Target, a fimbrial protein from Serratia (possibly a single domain of it): MTLPTVSDSQLSVMSWTAGRTAFQLSLQNCQGALKSAAAFFEAGPSVDSAGRLRNLSGTAKNVVLQLREGSGSYSPIVAGSPSQIANATYYTIPSTGIATLPYVVEYYAMGAATAGTVVSNVVYTLQYK

Starting antibody Fv, VH and VL: VH: DVQLQESGPSLVKPSQTLSLTCSVTGDSVTSSDWSWIRKFPGNRLEYMGYVNEGGSIYYNPSLKSRISITRDTSKNQYYLDLNSVTTEDTATYYCANYGLSYWGQGTLVTVSA VL: DIVLTQSPATLSVTPGNSVSLSCRASQSVLKFVHWYQQKSHESPRLLIKYASTLESGIPSRFSGSGSGTDFTLSINSVETEDFGMYFCQQYVIEPTTFGGGTKLEIK

Predicted starting complex, target first:
Amino acid sequence: MTLPTVSDSQLSVMSWTAGRTAFQLSLQNCQGALKSAAAFFEAGPSVDSAGRLRNLSGTAKNVVLQLREGSGSYSPIVAGSPSQIANATYYTIPSTGIATLPYVVEYYAMGAATAGTVVSNVVYTLQYK
Amino acid sequence: DVQLQESGPSLVKPSQTLSLTCSVTGDSVTSSDWSWIRKFPGNRLEYMGYVNEGGSIYYNPSLKSRISITRDTSKNQYYLDLNSVTTEDTATYYCANYGLSYWGQGTLVTVSA
Amino acid sequence: DIVLTQSPATLSVTPGNSVSLSCRASQSVLKFVHWYQQKSHESPRLLIKYASTLESGIPSRFSGSGSGTDFTLSINSVETEDFGMYFCQQYVIEPTTFGGGTKLEIK
């Protein structure tokens, strides 16, 4: 997915954010007695100690990506943290077994961000109720 | 129960600054994102901006040079300043949470000489 | 900015009948549409989240559907308390934008 281009002045101070973009994860072939699902965003090389996504191969400095819930609280998601088990919003899986899970991603300044590209990734798994 | 209440003047002269306060009860201004929205005569809604839980600010680009959103965590309030107003800024102004599930009652601000 | 076009601008209905209100986006917004009701002298009230999820406390006669560019709010068996303005909102990309509204009025 592609985030909008933003001015580096929007990210000139640590903890500033910009460019909030909604995205959804599409689930298919969900079977059995499963009623609802949420994503669990995994730790990994792309994830920093605060659960944000590092700029892996982009040229911009002092900028990371922050994940958020996408239809209810809009709270920040800490990738890798077990807090995602208790705090996730779960979305209904209809009898068709096809569901979508809404999330938000945004730029997050770690200092005065420099101009350039931001490229990252994250692995997720599904958790069910 | 989250409640929001707008306060401020109902009449502002052209070229002056429109200043509004939103008082929040039942939640903290540091635990969520808080928005300003306005509704023009003729029912057009415009999203103006928000302050997030960490104090970071988003402004609608259409207003960027004129708008300021700030907060006071000790009073549990956040604020809207809109400078250099014209009669086109006449609208009902609302504060709301980011998810727009809680809205203040709205305050009509008229810009007139 | 993403433009949301609501139609019709005004919809007259006899209570007890069902209606559908349209919201069309200028580009795909996936399912990231909310619906609001605003009665005279009141603030907007959130009805539907994420195209089809009914907000807590909203009567089940309200429902939402759609994905991509075309979205529908349906009211089954309209009651007199349902008359007022209805707005759609996209939140896929900043700035979030609203439709021009549909006025639901008594026939």
């Amino acid at each position: 997915m592609t985030l909008p281009t933003v001015s580096d002045s929007q990210l000139s101070v640590m903890s500033w954010t910009a460019g909030r973009t909604a995205f959804q994860l599409s689930l298919q072939n969900c079977q059995g007695a499963l009623k609802s699902a949420a994503a669990f965003f995994e730790a990994g090389p792309s994830v920093d100690s605060a659960g944000r996504l590092r700029n892996l191969s982009g040229t911009a400095k002092n900028v990371v990506l922050q994940l958020r819930e996408g239809s209810g609280s809009y709270s920040p998601i800490v990738a890798g943290s077990p807090s995602q088990i208790a705090n996730a919003t779960y979305y209904t899986i209809p009898s068709t077994g096809i569901a979508t899970l809404p999330y938000v991603v945004e730029y997050y300044a770690m200092g005065a961000a420099t101009a350039g590209t931001v490229v990252s990734n994250v692995v997720y798994t599904l958790q069910y109720k | 129960d989250v409640q929001l209440q707008e306060s401020g003047p109902s009449l502002v002269k052209p070229s002056q600054t429109l200043s509004l306060t939103c008082s929040v009860t039942g939640d903290s201004v540091t635990s969520s994102d808080w928005s300003w929205i306005r509704k023009f005569p003729g029912n057009r809604l415009e999203y103006m901006g928000y302050v997030n839980e960490g104090g970071s600010i988003y402004y609608n680009p259409s207003l960027k040079s004129r708008i300021s959103i700030t907060r006071d965590t000790s009073k549990n309030q956040y604020y809207l300043d809109l400078n250099s107003v014209t009669t086109e800024d006449t609208a009902t102004y609302y504060c709301a949470n980011y998810g727009l599930s809680y809205w203040g009652q709205g305050t009509l601000v008229t810009v007139s000489a | 900015d993403i433009v949301l076009t609501q139609s019709p601008a005004t919809l007259s209905v006899t209570p007890g009948n069902s209606v559908s209100l349209s919201c069309r986006a200028s580009q795909s917004v996936l399912k990231f549409v909310h619906w609001y009701q605003q009665k005279s002298h009141e603030s907007p009230r959130l009805l539907i989240k994420y195209a089809s999820t009914l907000e807590s406390g909203i009567p089940s006669r309200f429902s939402g559907s759609g994905s991509g560019t075309d979205f529908t709010l349906s009211i089954n068996s309209v009651e007199t308390e349902d008359f007022g303005m209805y707005f759609c909102q996209q939140y896929v990309i900043e700035p979030t934008t609203f439709g021009g509204g549909t006025k639901l009025e008594i026939k």

The site comprised target strand residues 15–17, 21–24, Arg68 and 100–103, together with loop residues including Arg20, Gly70, Ser71 and Tyr74. In the starting complex, VH faced Trp16, Thr17, Arg20 and Arg68, VL lay across the strands bearing Gln24 and Pro102, and both chains reached Tyr74. Numbering is sequential along each chain rather than by an antibody scheme. Binder residues are marked VH or VL, and unmarked residues belong to the target. All structures and effects on binding were computational judgments of a modelled interface, not measurements.

Benchmarked against the starting design, the VH G54N variant in CDR-H2 ranked higher for predicted binding. VH Gly54 had only grazed Ser15, whereas the asparagine packed against it. A small polar side chain probably suited this strand position by adding contact surface beside a polar neighbour. The variant became the current lead.

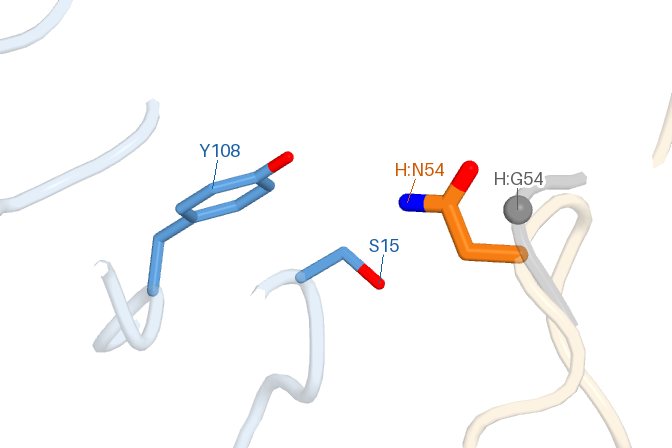
VH G54N with target Ser15 and Tyr108, showing the old side chain in gray, the new one in orange and target residues in blue. Only one of the repeated predictions is pictured each time, with dashes for its possible hydrogen bonds; the description keeps to bonds found in a majority of the models.

Computationally, the binder carrying VL V92P in CDR-L3 bound far less favorably than the current lead. The backbone of VL Val92 had been hydrogen-bonded to that of Ala22, and with proline the complex could not be modelled reliably. Proline lacks an amide hydrogen and restricts backbone geometry, either of which could have disrupted this pairing with the target strand. Valine was retained.

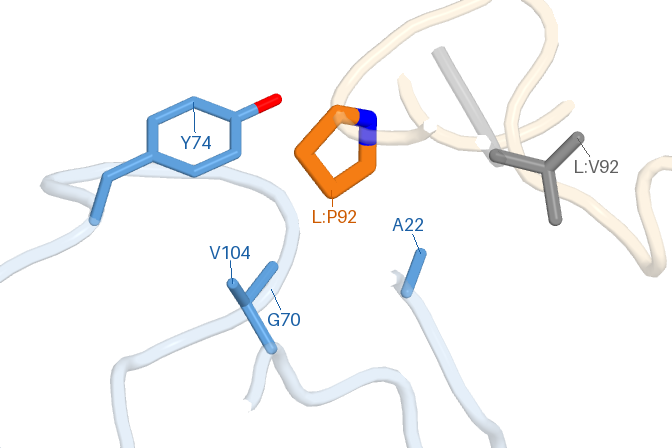
VL V92P laid onto the earlier design's pose, with target Ala22, Gly70, Tyr74 and Val104.

Following VL L30V and F32L in CDR-L1, the complex was predicted to be much less stable. VL Leu30 had rested on Gln24, and VL Phe32 had covered Ala22, Phe23, Gln24 and Pro102. The variant had no dependable binding orientation, so its contacts could not be assigned. Both replacements were smaller and may have left the strand surface poorly covered, although their separate effects were not resolved. Neither was kept.

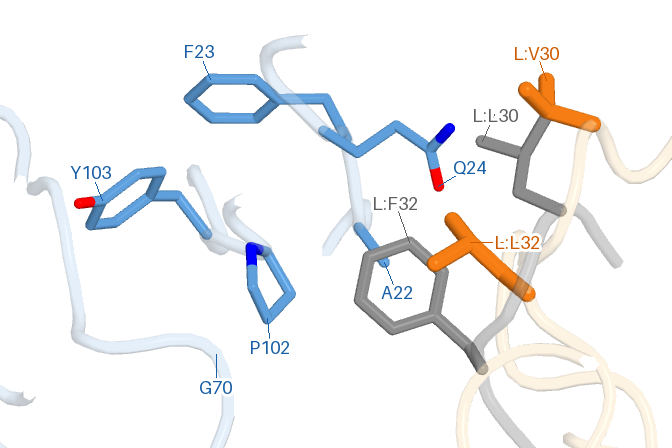
VL L30V and F32L with target residues including Ala22, Phe23, Gln24 and Pro102.

The variant combining VH D33Q in CDR-H1 and VH E53Q in CDR-H2 was predicted to bind the target worse. The salt bridge from VH Asp33 to Arg20 became a neutral hydrogen bond, and that from VH Glu53 to Arg68 dwindled to a marginal contact. VH Tyr50 also lost its hydrogen bond to Arg20. New hydrogen bonds from VH Asn52 to Arg20 and from VH Asn54 to the Ser15 backbone, along with packing of VL Lys31 on Thr100, did not compensate. The arginines appeared to favor negatively charged partners, though the loss could not be assigned to either substitution alone. Both acids stayed.

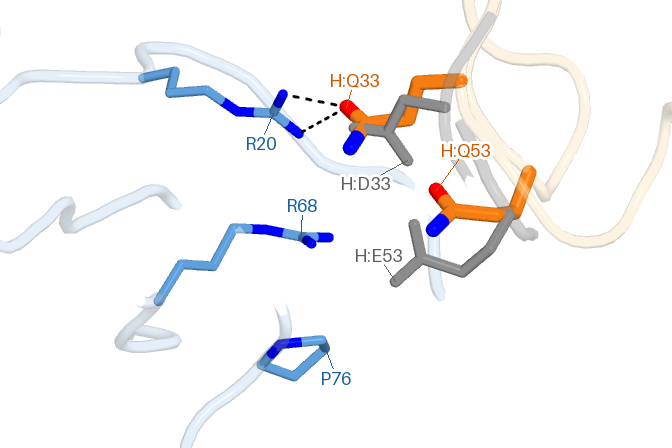
VH D33Q and E53Q with target Arg20, Arg68 and Pro76.

In this binder, VH G99R in CDR-H3 reduced predicted binding. VH Gly99 had lain at the fringe of Tyr74, while the arginine reached the loop backbone at Gly72 and formed a hydrogen bond. The contacts of VH Asn54 with the Ser15 backbone and VL Lys31 with Thr100 appeared again, but VL Glu94 no longer packed on Arg20. A bulky cation may have been poorly suited to a site already containing arginines, although the contacts did not establish a cause. The substitution was dropped.

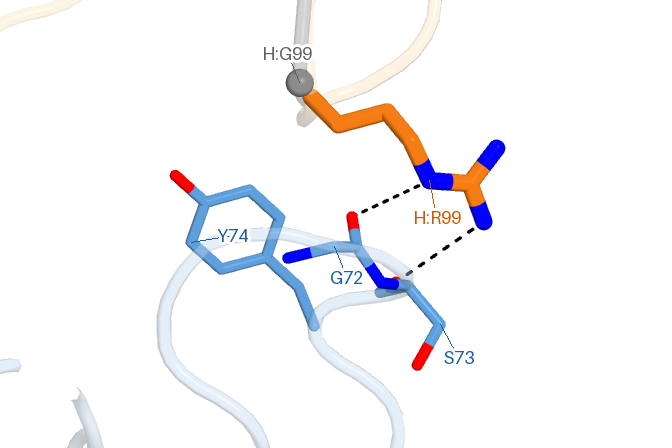
VH G99R with target Gly72, Ser73 and Tyr74.

The VL Y50H variant in CDR-L2 was compared with the current lead, and its modelled binding was judged far worse. VL Tyr50 had formed hydrogen bonds with Gln24 and Thr100 and packed against Ser71, target Tyr91, Thr100 and Pro102. Histidine kept the bond to Gln24 and the packing on Thr100 and Pro102 but lost the rest, and VL Tyr91 lost its hydrogen bond to the Gly70 backbone. The smaller ring was probably unable to span this patch, and it was not adopted.

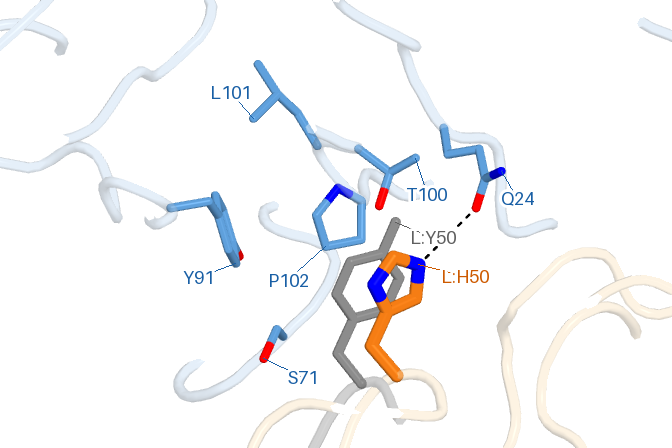
VL Y50H with target Gln24, Ser71, Tyr91, Thr100, Leu101 and Pro102.

Against the same lead, the VL Y50W variant ranked lower for predicted binding. Tryptophan packed on target Tyr91, Thr100, Leu101 and Pro102, but lost the Ser71 contact and the hydrogen bonds to Gln24 and Thr100. The penalty was smaller than for histidine, suggesting that broad aromatic packing mattered but did not replace a well-placed hydroxyl. Tyrosine, which supplied both, was retained.

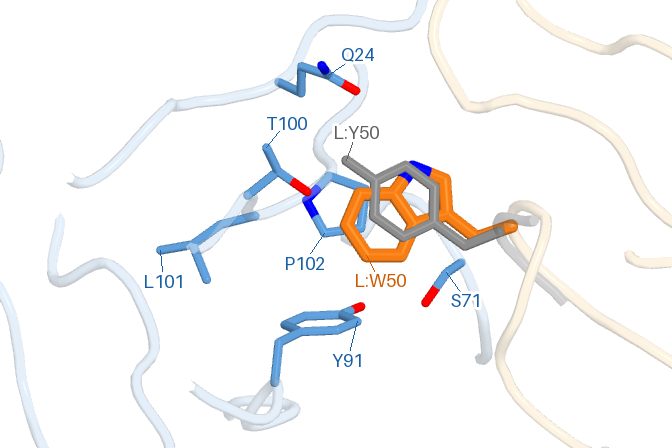
VL Y50W with target Gln24, Ser71, Tyr91, Thr100, Leu101 and Pro102.

In the calculations, the binder carrying VH Y50K in CDR-H2 bound far less favorably than the current lead. VH Tyr50 had packed on Arg20 and hydrogen-bonded to it, whereas lysine placed a positive charge beside that arginine. The hydrogen bond from VL His34 to Tyr74 and the packing of VL Glu94 on Arg20 were lost, despite the recurring gains at VH Asn54 and VL Lys31. Charge repulsion and removal of the aromatic ring probably both contributed. The lead was unchanged.

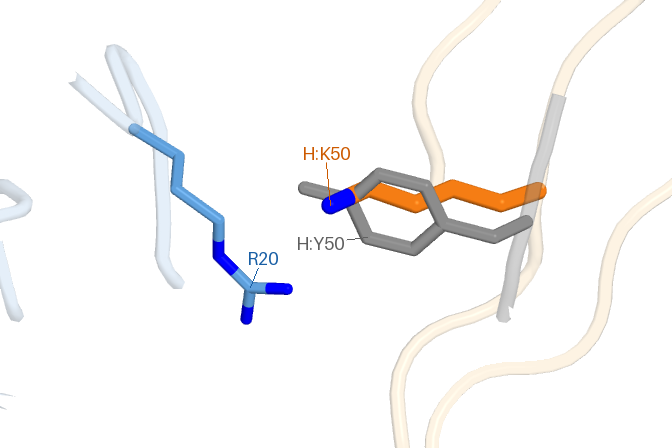
VH Y50K with target Arg20.

Following VH D33E in CDR-H1, the modelled complex was more stable. Aspartate had formed a salt bridge with Arg20 alone, while glutamate engaged both Arg20 and Arg68. The extra methylene presumably brought the carboxylate within reach of both arginines, outweighing the loss of the hydrogen bond from VH Tyr50 to Arg20. This variant, which also carried VH G54N, became the current lead.

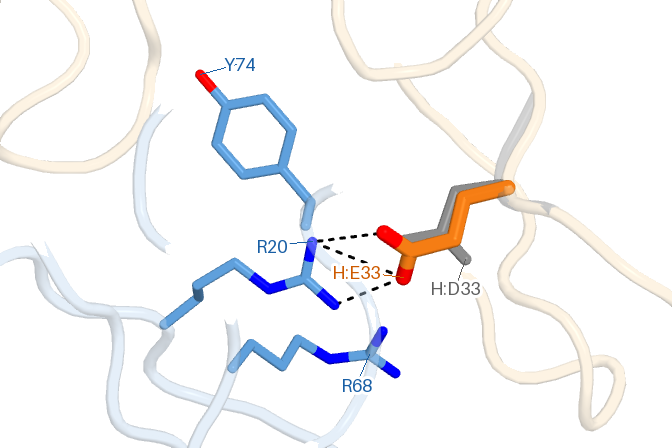
VH D33E with target Arg20, Arg68 and Tyr74.

The VH E53D variant in CDR-H2 was expected to bind the target worse. Both acids formed a salt bridge with Arg68, so the contacts did not explain the difference. The shorter side chain may have met the arginine with poorer geometry. Glutamate was kept.

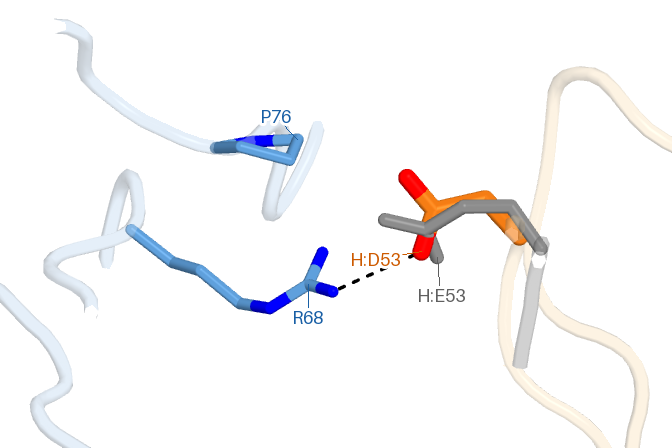
VH E53D with target Arg68 and Pro76.

Together, VH I57P in CDR-H2 and VL A51T in CDR-L2 boosted predicted binding. VH Ile57 had made no consistent target contact, but proline packed on Trp16. VL position 51 had no lasting contact as either alanine or threonine. Proline rings often pack well against aromatic side chains and can stiffen a loop, which offered a plausible explanation, but an indirect effect of the threonine could not be excluded. Both substitutions entered the current lead.

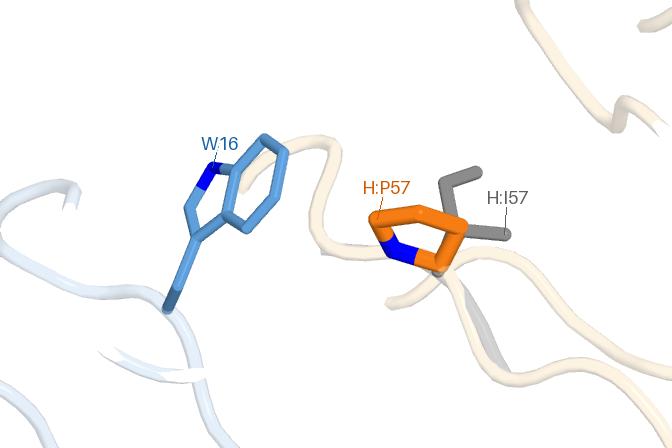
VH I57P with target Trp16.

When the VH S32K variant in CDR-H1 was assessed against this lead, its predicted binding was judged equivalent. Neither serine nor lysine made a persistent contact with the target. The added charge was probably tolerated because it stayed clear of the target's arginines, and it was not carried forward.

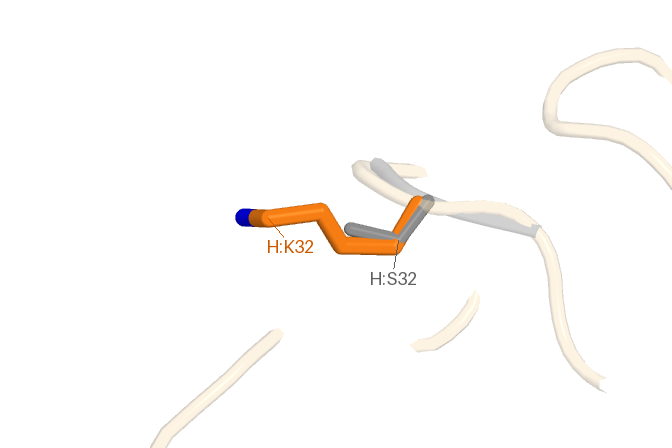
VH S32K, with no target residue close enough to be drawn.

Benchmarked against the current lead, the variant with VH S56V and P57I in CDR-H2 ranked lower for predicted binding. Valine preserved the packing of VH Ser56 on Trp16 but, lacking a hydroxyl, lost the hydrogen bond to the Thr17 backbone. The return to isoleucine at VH position 57 removed that residue's contact with Trp16. Either loss could have accounted for the decline, and both serine and proline were retained.

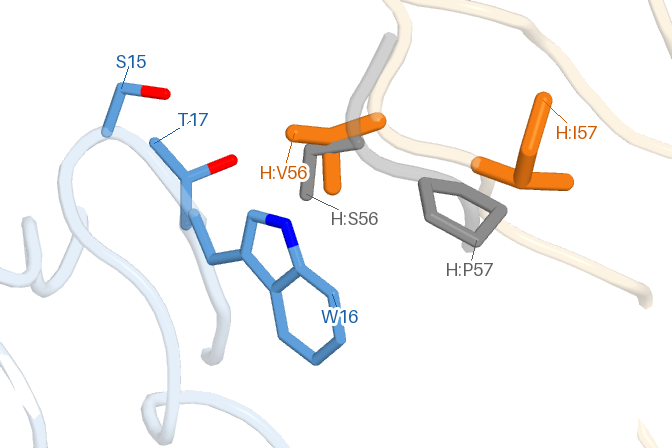
VH S56V and P57I with target Ser15, Trp16 and Thr17.

Computationally, the binder carrying VH G55S in CDR-H2 bound comparably to the current lead. Serine, like glycine, only brushed Trp16, and its hydroxyl found no target partner. Glycine remained in place.

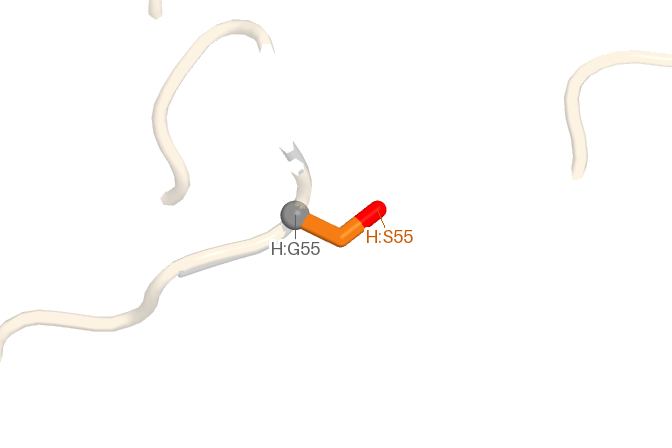
VH G55S, with no target residue near enough to be drawn.

Following VH E33Y in CDR-H1, the complex was predicted to be far less stable. Tyrosine packed on Arg68 and hydrogen-bonded to it, but the salt bridges to Arg20 and Arg68 were gone. VH Tyr98 gained a hydrogen bond to Arg20, while VH Tyr50 lost its packing on Arg20 and VH Pro57 its packing on Trp16. A large neutral ring probably both failed to balance the arginines' charge and displaced neighbouring contacts. Glutamate was retained.

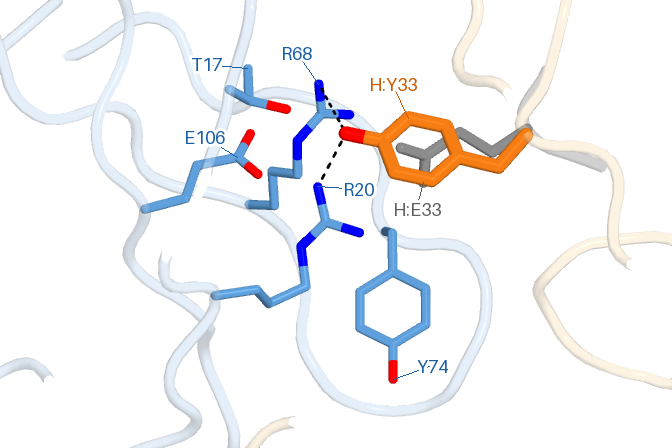
VH E33Y with target residues including Arg20, Arg68 and Tyr74.

The VL E94Q variant in CDR-L3 was predicted to bind the target about as well as the current lead. Glutamine kept the packing on Arg20 and added a hydrogen bond to its backbone, and VL Tyr50 picked up contact with Ser71. VL Glu94 had formed no salt bridge with Arg20, which may explain why its charge was dispensable. The substitution was not adopted.

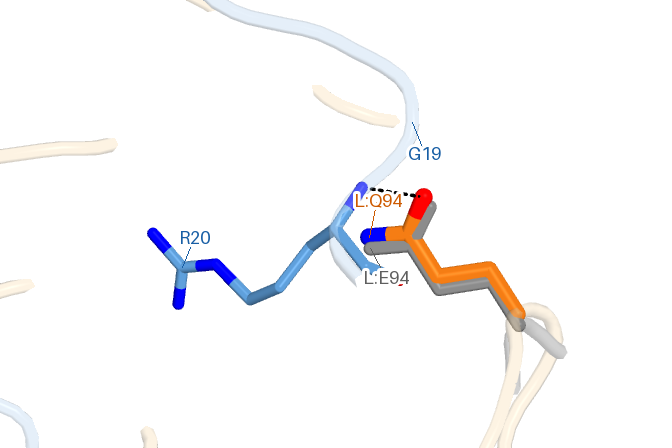
VL E94Q with target Gly19 and Arg20.

In this binder, VH G55Y in CDR-H2 did not appreciably alter predicted binding. Even the large ring made only glancing contact with Trp16, and a new hydrogen bond from the VL Lys31 backbone to Gln24 brought no evident benefit. As with serine, the side chain probably pointed away from the interface. The lead was unchanged.

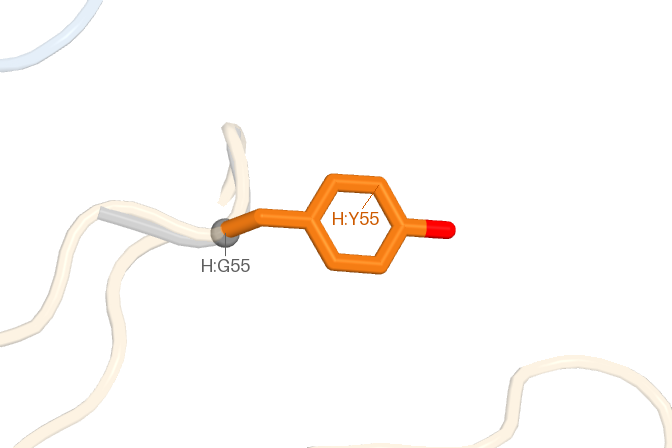
VH G55Y, with no target residue within drawing range.

The best design overall carried VH D33E, G54N and I57P and VL A51T. It was predicted to bind far better than the starting Fv, with a confidently modelled interface.

Final sequence: VH: DVQLQESGPSLVKPSQTLSLTCSVTGDSVTSSEWSWIRKFPGNRLEYMGYVNENGSPYYNPSLKSRISITRDTSKNQYYLDLNSVTTEDTATYYCANYGLSYWGQGTLVTVSA VL: DIVLTQSPATLSVTPGNSVSLSCRASQSVLKFVHWYQQKSHESPRLLIKYTSTLESGIPSRFSGSGSGTDFTLSINSVETEDFGMYFCQQYVIEPTTFGGGTKLEIK

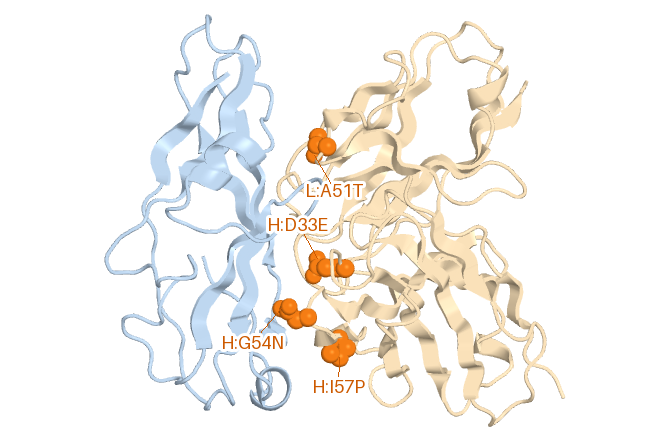
The final complex, with the target in pale blue, the binder in pale orange and side chains that differ from the start as orange spheres.

Overall, the predictions favored a binder that met Arg20 and Arg68 with carboxylates, preferably glutamate at both VH 33 and VH 53, and kept tyrosine at VH 50 against Arg20. Along the Ser15–Thr17 strand, they favored asparagine at VH 54 and, on evidence from paired substitutions, serine at VH 56 and proline at VH 57. On the surface spanning Ala22, Gln24, Thr100 and Pro102, they favored tyrosine at VL 50 for combined packing and hydrogen bonding, the leucine and phenylalanine pair at VL 30 and 32, and a backbone at VL 92 able to pair with Ala22. VH 32, VH 55 and VL 94 tolerated the substitutions tested without gain. The changes to avoid, by these predictions, were removal or shortening of the acids paired with the arginines, positive charge at VH 50 or VH 99, replacement of VL Tyr50 by a smaller or larger ring, joint shrinking of the CDR-L1 hydrophobic pair, and proline at VL 92.